# Side-chain changes in a nanobody against PqqD

The starting design is a 115-residue nanobody (VHH), modelled against a strand and the neighbouring helices of coenzyme PQQ synthesis protein D (PqqD) from Sphingomonadaceae.

Target sequence: MIVRKQGDWLTASVGDEVLMMSADHGTYVGLNAVGARIWTLLDEIDDREDLCARLCEEFTVTPEVCAREVTMFLDALAAQGAIISEPSGGRSP

Starting design: QLQLVESGGGLVQAGGSMRLSCAASRNIGFIETGWHRQAPGKQRELVAKILFFIRIFADSVKGRFTISRDNTKNTVYLQMNSLKVEDTAVYYCAADDVSIGQYYWGQGTQVTVSS

Numbering runs sequentially along each chain, with no antibody scheme. All structures and shifts in binding are computed predictions, unconfirmed by measurement.

The binder's CDR2 and adjoining framework lie along the target strand, where binder F53, R55, F57 and D59 form backbone hydrogen bonds with target N32, G30, Y28 and G26, respectively. Binder residues 51 to 54 also meet the helices, as does F30 of CDR1. Each mutant is made from, and compared with, the current lead, meaning the best design so far.

## F52M

Problem: Does F52M lose or gain predicted affinity relative to the start?

Solution: Neither, so the start remains the lead. Binder F52 rests against target E69 and M72. Methionine keeps the E69 contact and adds a backbone hydrogen bond to target N32, but leaves M72, while binder F53 loses touch with target G35. These effects may cancel.

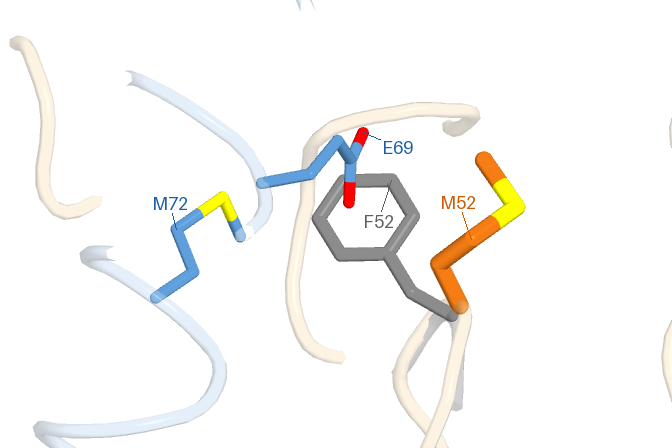
F52M beside target E69 and M72, with the old side chain gray, the new one orange and target residues blue. Each close-up shows one of several predicted models, with close polar atoms joined by dashes; only those that persist from model to model count as bonds in the text.

## A58E

Problem: Any predicted binding penalty or bonus from A58E?

Solution: A large penalty. Binder A58, in CDR2, only grazes target G26, and the mutant has no reliable placement. A longer, charged side chain may be hard to accommodate beside the paired backbones.

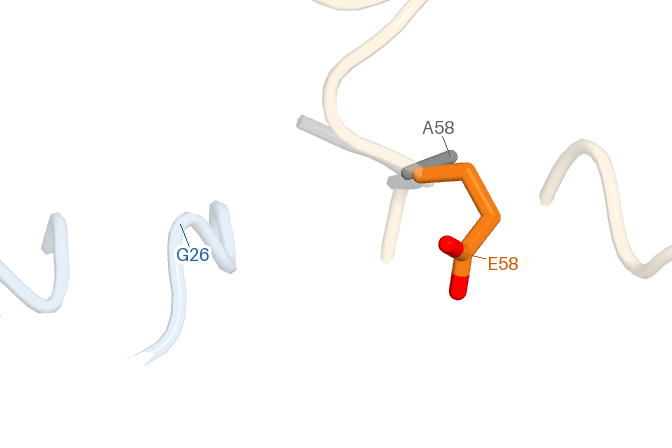
A58E near target G26.

## R55T

Problem: Up, down or flat: where does R55T take predicted binding?

Solution: Far down. Binder R55 adds a salt bridge with target E17 to its backbone bond with G30. The mutant's pose is uncertain, but short, neutral threonine cannot form that bridge, which may contribute.

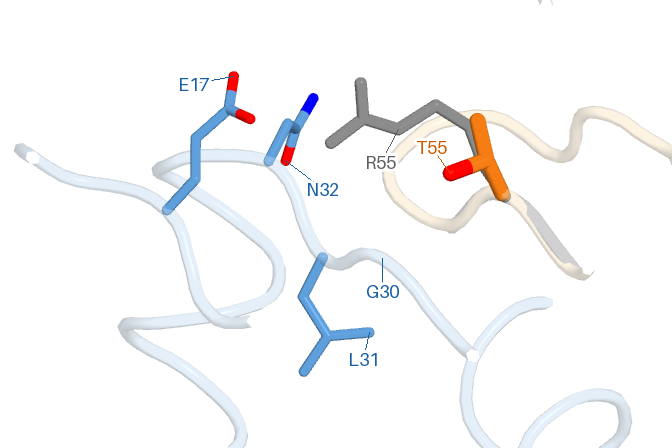
R55T laid onto the earlier design's pose, with target E17, G30, L31 and N32.

## F30Y

Problem: What is the predicted binding consequence of F30Y?

Solution: Improvement. Binder F30 lies against R68 and E69 on a target helix. Tyrosine keeps both, reaches target M72 and hydrogen-bonds to E69. A ring bearing a hydroxyl seems well suited to this charged surface, offering a polar partner without giving up packing. F30Y is carried forward.

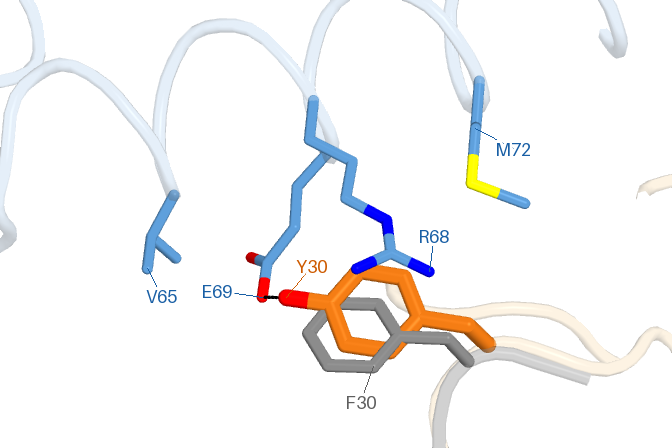
F30Y with target V65, R68, E69 and M72.

## I56V

Problem: How does I56V affect predicted recognition of the target?

Solution: Recognition worsens sharply. Binder I56 touches target T27 and Q80, spanning strand and helix. Valine is a carbon shorter and may not fill that space, though no dependable pose is available to confirm it.

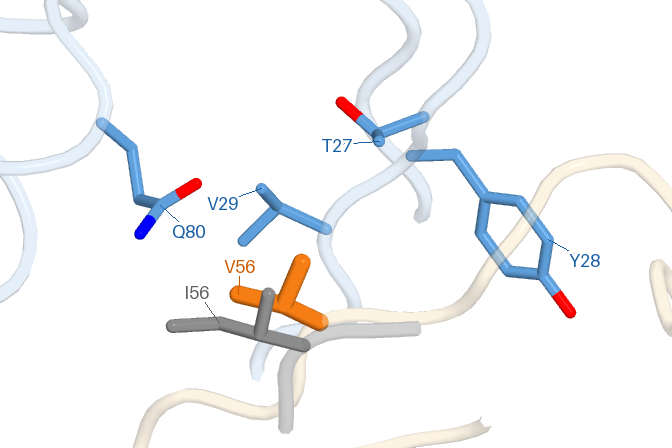
I56V with target T27, Y28, V29 and Q80.

## F53N

Problem: Does F53N lose or gain predicted affinity relative to the current lead?

Solution: It loses a great deal. Binder F53 nestles among target N32, V34, G35, I38, E69 and F73. Asparagine keeps the backbone bond and adds a hydrogen bond to N32, but gives up G35, I38 and E69. The polar gain apparently cannot replace a ring that fills this largely nonpolar pocket.

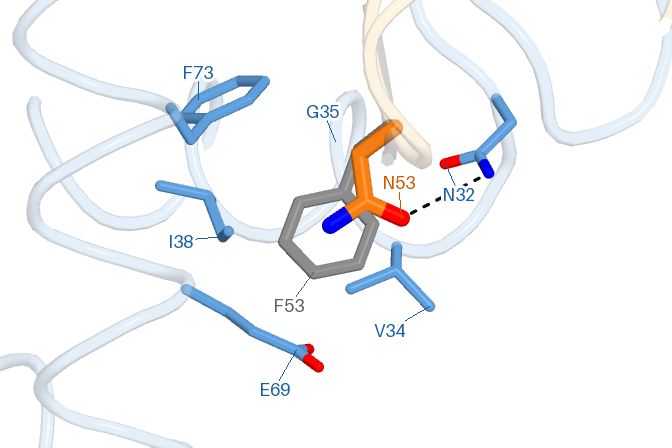
F53N among target N32, V34, G35, I38, E69 and F73.

## F53P

Problem: Any predicted binding penalty or bonus from F53P?

Solution: A heavy penalty. The mutant cannot be placed with confidence. Proline lacks both the aromatic ring and a backbone NH, so it probably sacrifices the pocket contacts and may disturb the backbone pairing with target N32.

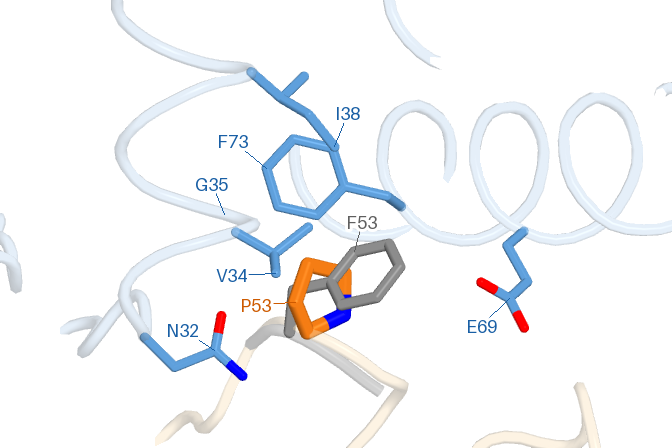
F53P among target N32, V34, G35, I38, E69 and F73.

## F52I

Problem: Up, down or flat: where does F52I take predicted binding?

Solution: Steeply down. Binder F52 contacts target E69 and M72, while the mutant's contacts are uncertain. Since methionine is tolerated, losing the ring is an unlikely explanation. Isoleucine's branch next to the backbone may fit the loop poorly.

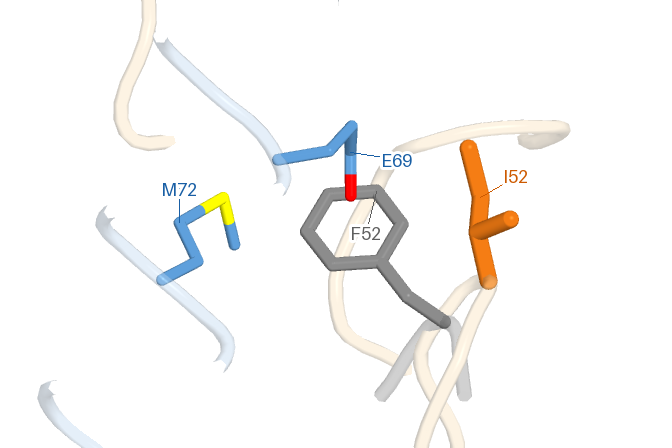
F52I beside target E69 and M72.

## F57S

Problem: In brief, what is the predicted binding consequence of F57S?

Solution: A large decline. Binder F57 both leans on target Y28 and pairs with its backbone. Serine yields no trustworthy pose, plausibly because a small polar group cannot cover the tyrosine ring.

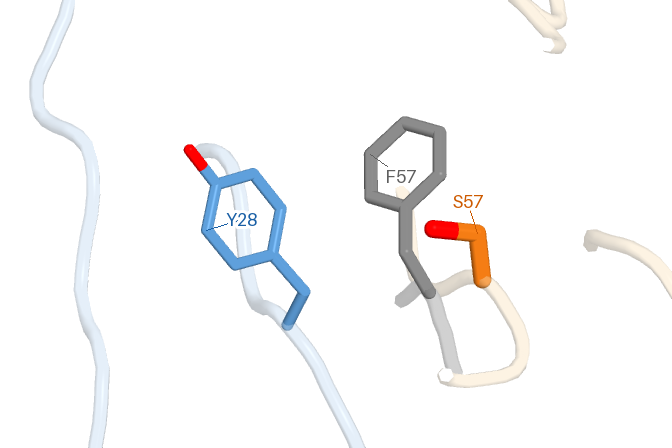
F57S beside target Y28.

## F57Y

Problem: How does F57Y affect predicted recognition of the target?

Solution: Recognition worsens greatly. Tyrosine retains the ring that meets target Y28, yet the binder's placement becomes uncertain. The contacts do not explain this, although the hydroxyl may lack room or a partner.

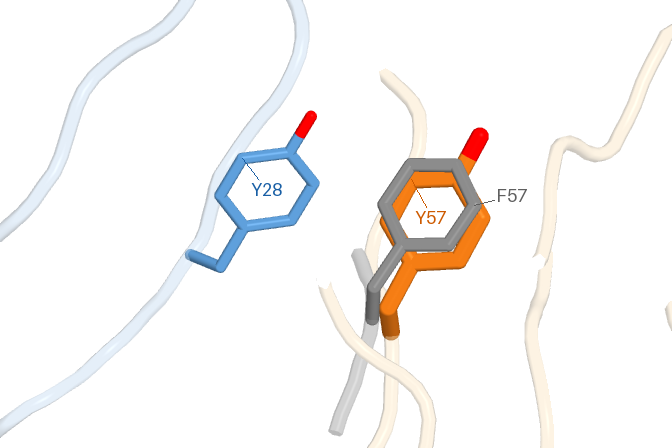
F57Y beside target Y28.

## F57L

Problem: Does F57L lose or gain predicted affinity relative to the current lead?

Solution: It loses heavily. Leucine is nonpolar but has no flat face to offer target Y28, and no reliable pose emerges. Together with serine and tyrosine, it suggests that this position needs both phenylalanine's shape and its nonpolar tip.

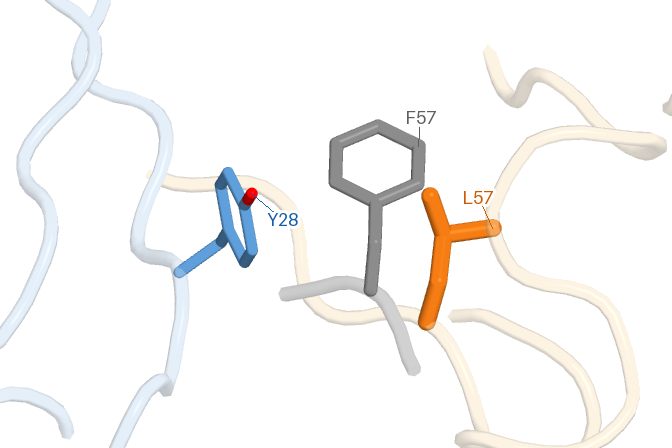
F57L beside target Y28.

## I54R

Problem: Any predicted binding penalty or bonus from I54R?

Solution: A severe penalty. Binder I54 sits in a hydrophobic pocket of target V29, L31, F73, A76 and L77. The mutant has no convincing bound arrangement, probably because burying arginine's charge there is costly.

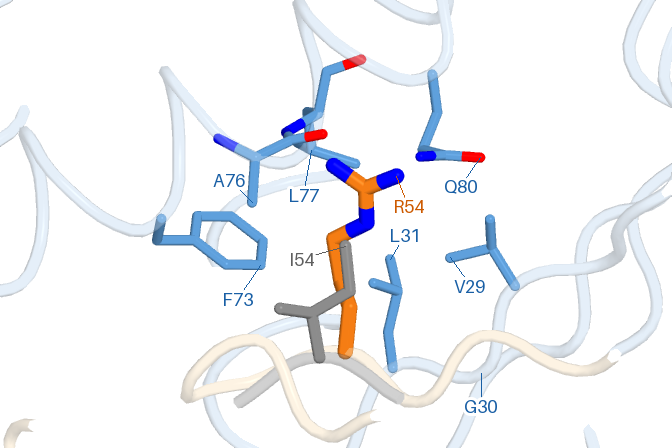
I54R laid onto the earlier design's pose, with target residues including V29, L31, F73, A76 and L77.

## F52L

Problem: Up, down or flat: where does F52L take predicted binding?

Solution: Up. Leucine touches target E69 and M72 just as phenylalanine does, so the contacts alone do not explain the gain. It is more compact than phenylalanine, less flexible than methionine and branched farther from the backbone than isoleucine, which may give an easier fit. F52L joins F30Y in the current lead.

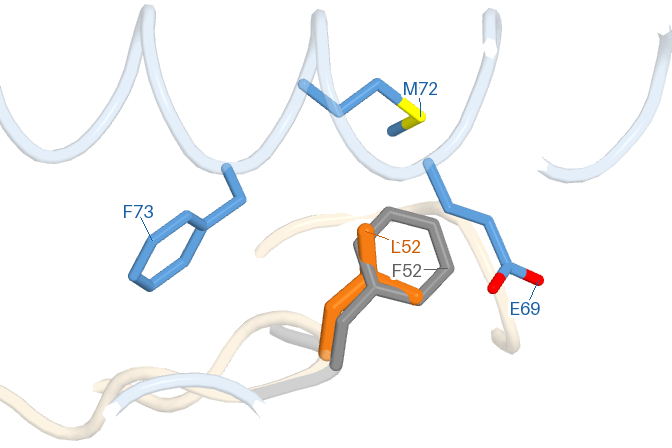
F52L with target E69, M72 and F73.

## K49Y

Problem: In brief, what is the predicted binding consequence of K49Y?

Solution: A steep decline. Binder K49 has no persistent contact with the target, and the mutant's pose is unresolved, so contacts offer no explanation. A bulky ring might disturb the shape of CDR2.

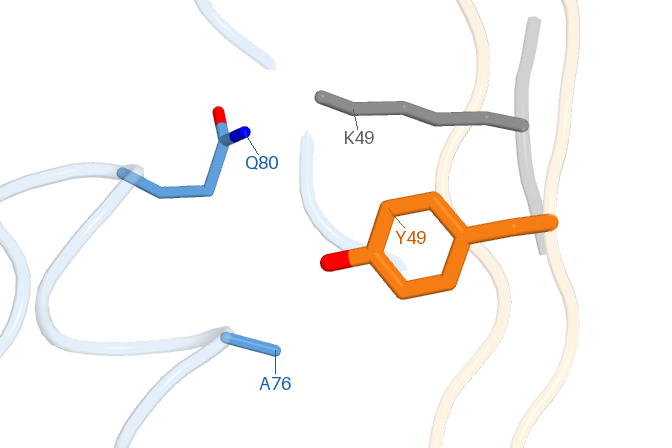
K49Y with target A76 and Q80.

## G29E

Problem: How does G29E affect predicted recognition of the target?

Solution: Recognition improves. Binder G29, in CDR1, makes no lasting target contact, and glutamate brings a negative charge close to target E69. That would ordinarily repel, so the contacts do not account for the result. Replacing flexible glycine may steady the loop. G29E is carried forward with F30Y and F52L.

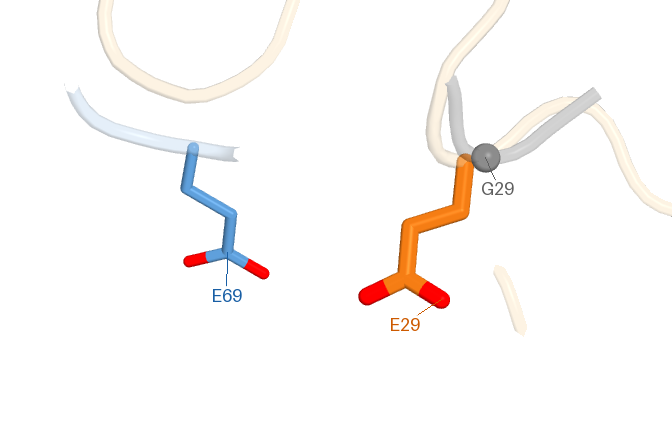
G29E near target E69.

## I54W

Problem: Does I54W lose or gain predicted affinity relative to the current lead?

Solution: It loses by a wide margin. Tryptophan is largely hydrophobic, but probably too big for the space binder I54 occupies between target V29, L31 and the helix bearing F73. The mutant finds no well-defined placement.

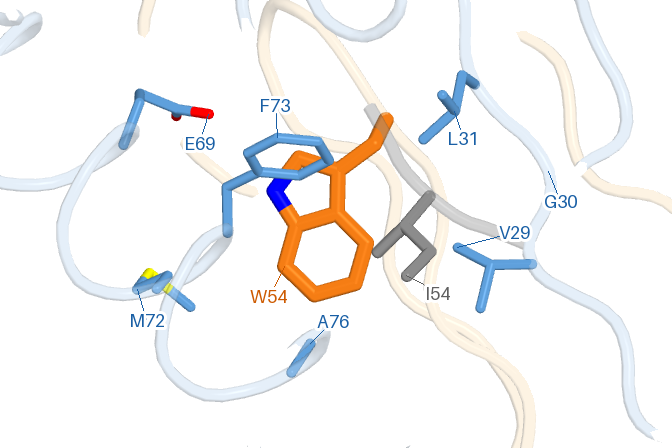
I54W with target V29, G30, L31, E69, M72, F73 and A76.

## R55E

Problem: Any predicted binding penalty or bonus from R55E?

Solution: A large penalty. The backbone bond to target G30 survives, and binder L52 gains one to target N32. However, binder Y30 loses its hydrogen bond to target E69 and its contact with M72, and binder E29 no longer sits near E69, suggesting that CDR1 shifts.

Repulsion from target E17 is a possible cause. The current lead no longer shows the salt bridge to E17, so the result cannot simply be put down to breaking it.

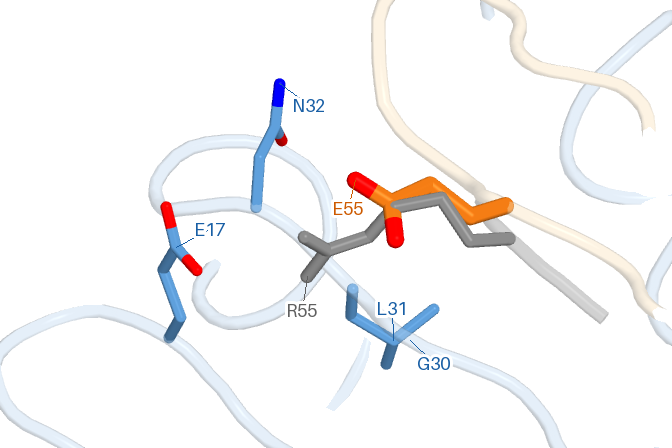
R55E with target E17, G30, L31 and N32.

## Y30E

Problem: Up, down or flat: where does Y30E take predicted binding?

Solution: Far down. In the current lead, binder Y30 hydrogen-bonds to target R68 and E69 and lies against both and M72. Glutamate still touches R68 and forms a salt bridge with it, but loses the rest and sets its charge near E69. Binder K62 also loses a contact with target M21. The bridge seems too little to offset the repulsion and lost packing.

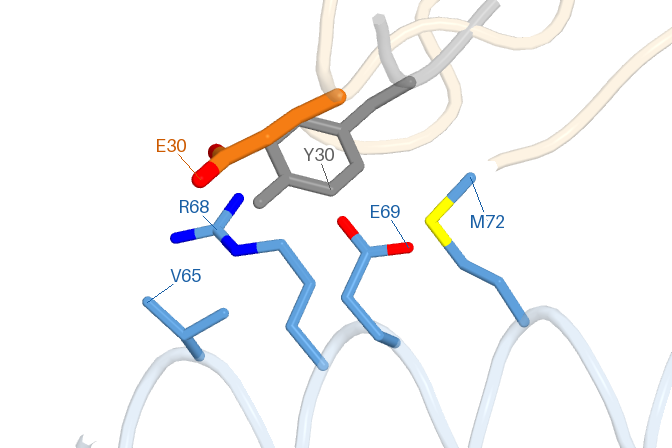
Y30E with target V65, R68, E69 and M72.

## I54M

Problem: What is the predicted binding consequence of I54M?

Solution: Negligible. Methionine meets target V29, L31, F73, A76 and L77, as isoleucine does, although binder L51 loses touch with target M72. The pocket appears to accept another nonpolar side chain of similar size. The current lead keeps I54.

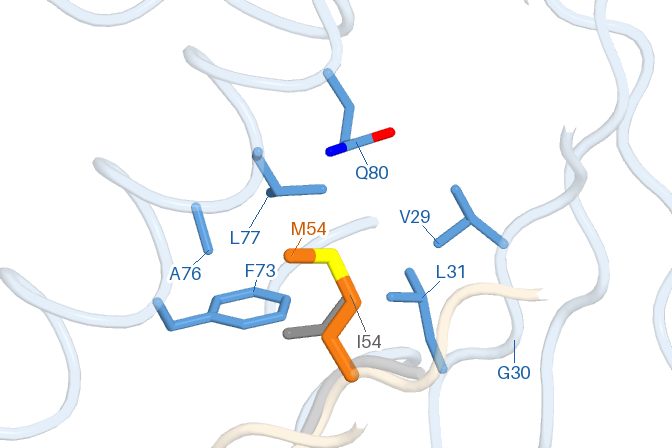
I54M with target residues including V29, L31, F73, A76 and L77.

## The final design: G29E, F30Y and F52L

The best design overall carries G29E, F30Y and F52L. It is predicted to bind far better than the start, and its interface is modelled with confidence.

Final design: QLQLVESGGGLVQAGGSMRLSCAASRNIEYIETGWHRQAPGKQRELVAKILLFIRIFADSVKGRFTISRDNTKNTVYLQMNSLKVEDTAVYYCAADDVSIGQYYWGQGTQVTVSS

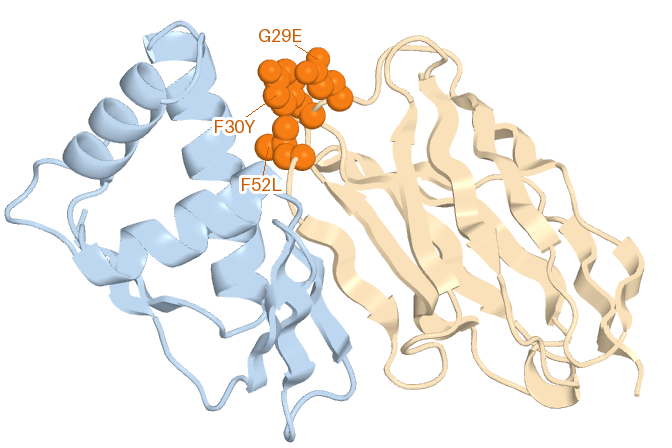
The whole final complex, with the target pale blue, the binder pale orange and the side chains changed by G29E, F30Y and F52L as orange spheres.

## What PqqD wants from a binder

The predictions favor a binder that pairs its backbone with the target from G26 to N32 and anchors that pairing with closely fitting nonpolar side chains. They favor phenylalanine at binder position 53, against target V34, I38 and F73, and isoleucine or methionine at 54, in the adjacent pocket. Among the residues tried, isoleucine does best at 56, phenylalanine at 57 and arginine at 55.

Along the helix bearing target R68, E69 and M72, they favor leucine at binder position 52 and tyrosine at 30, where packing and hydrogen bonding combine. Glutamate at 29 is also preferred, for reasons the contacts leave open.

On the binder, the predictions argue against charge or great bulk at 54, asparagine or proline at 53, and glutamate at 30, 55 or 58. K49 and A58 are best retained despite having little contact with the target. Even conservative changes need care, since F52I, I56V and F57Y each bring a large predicted loss of binding.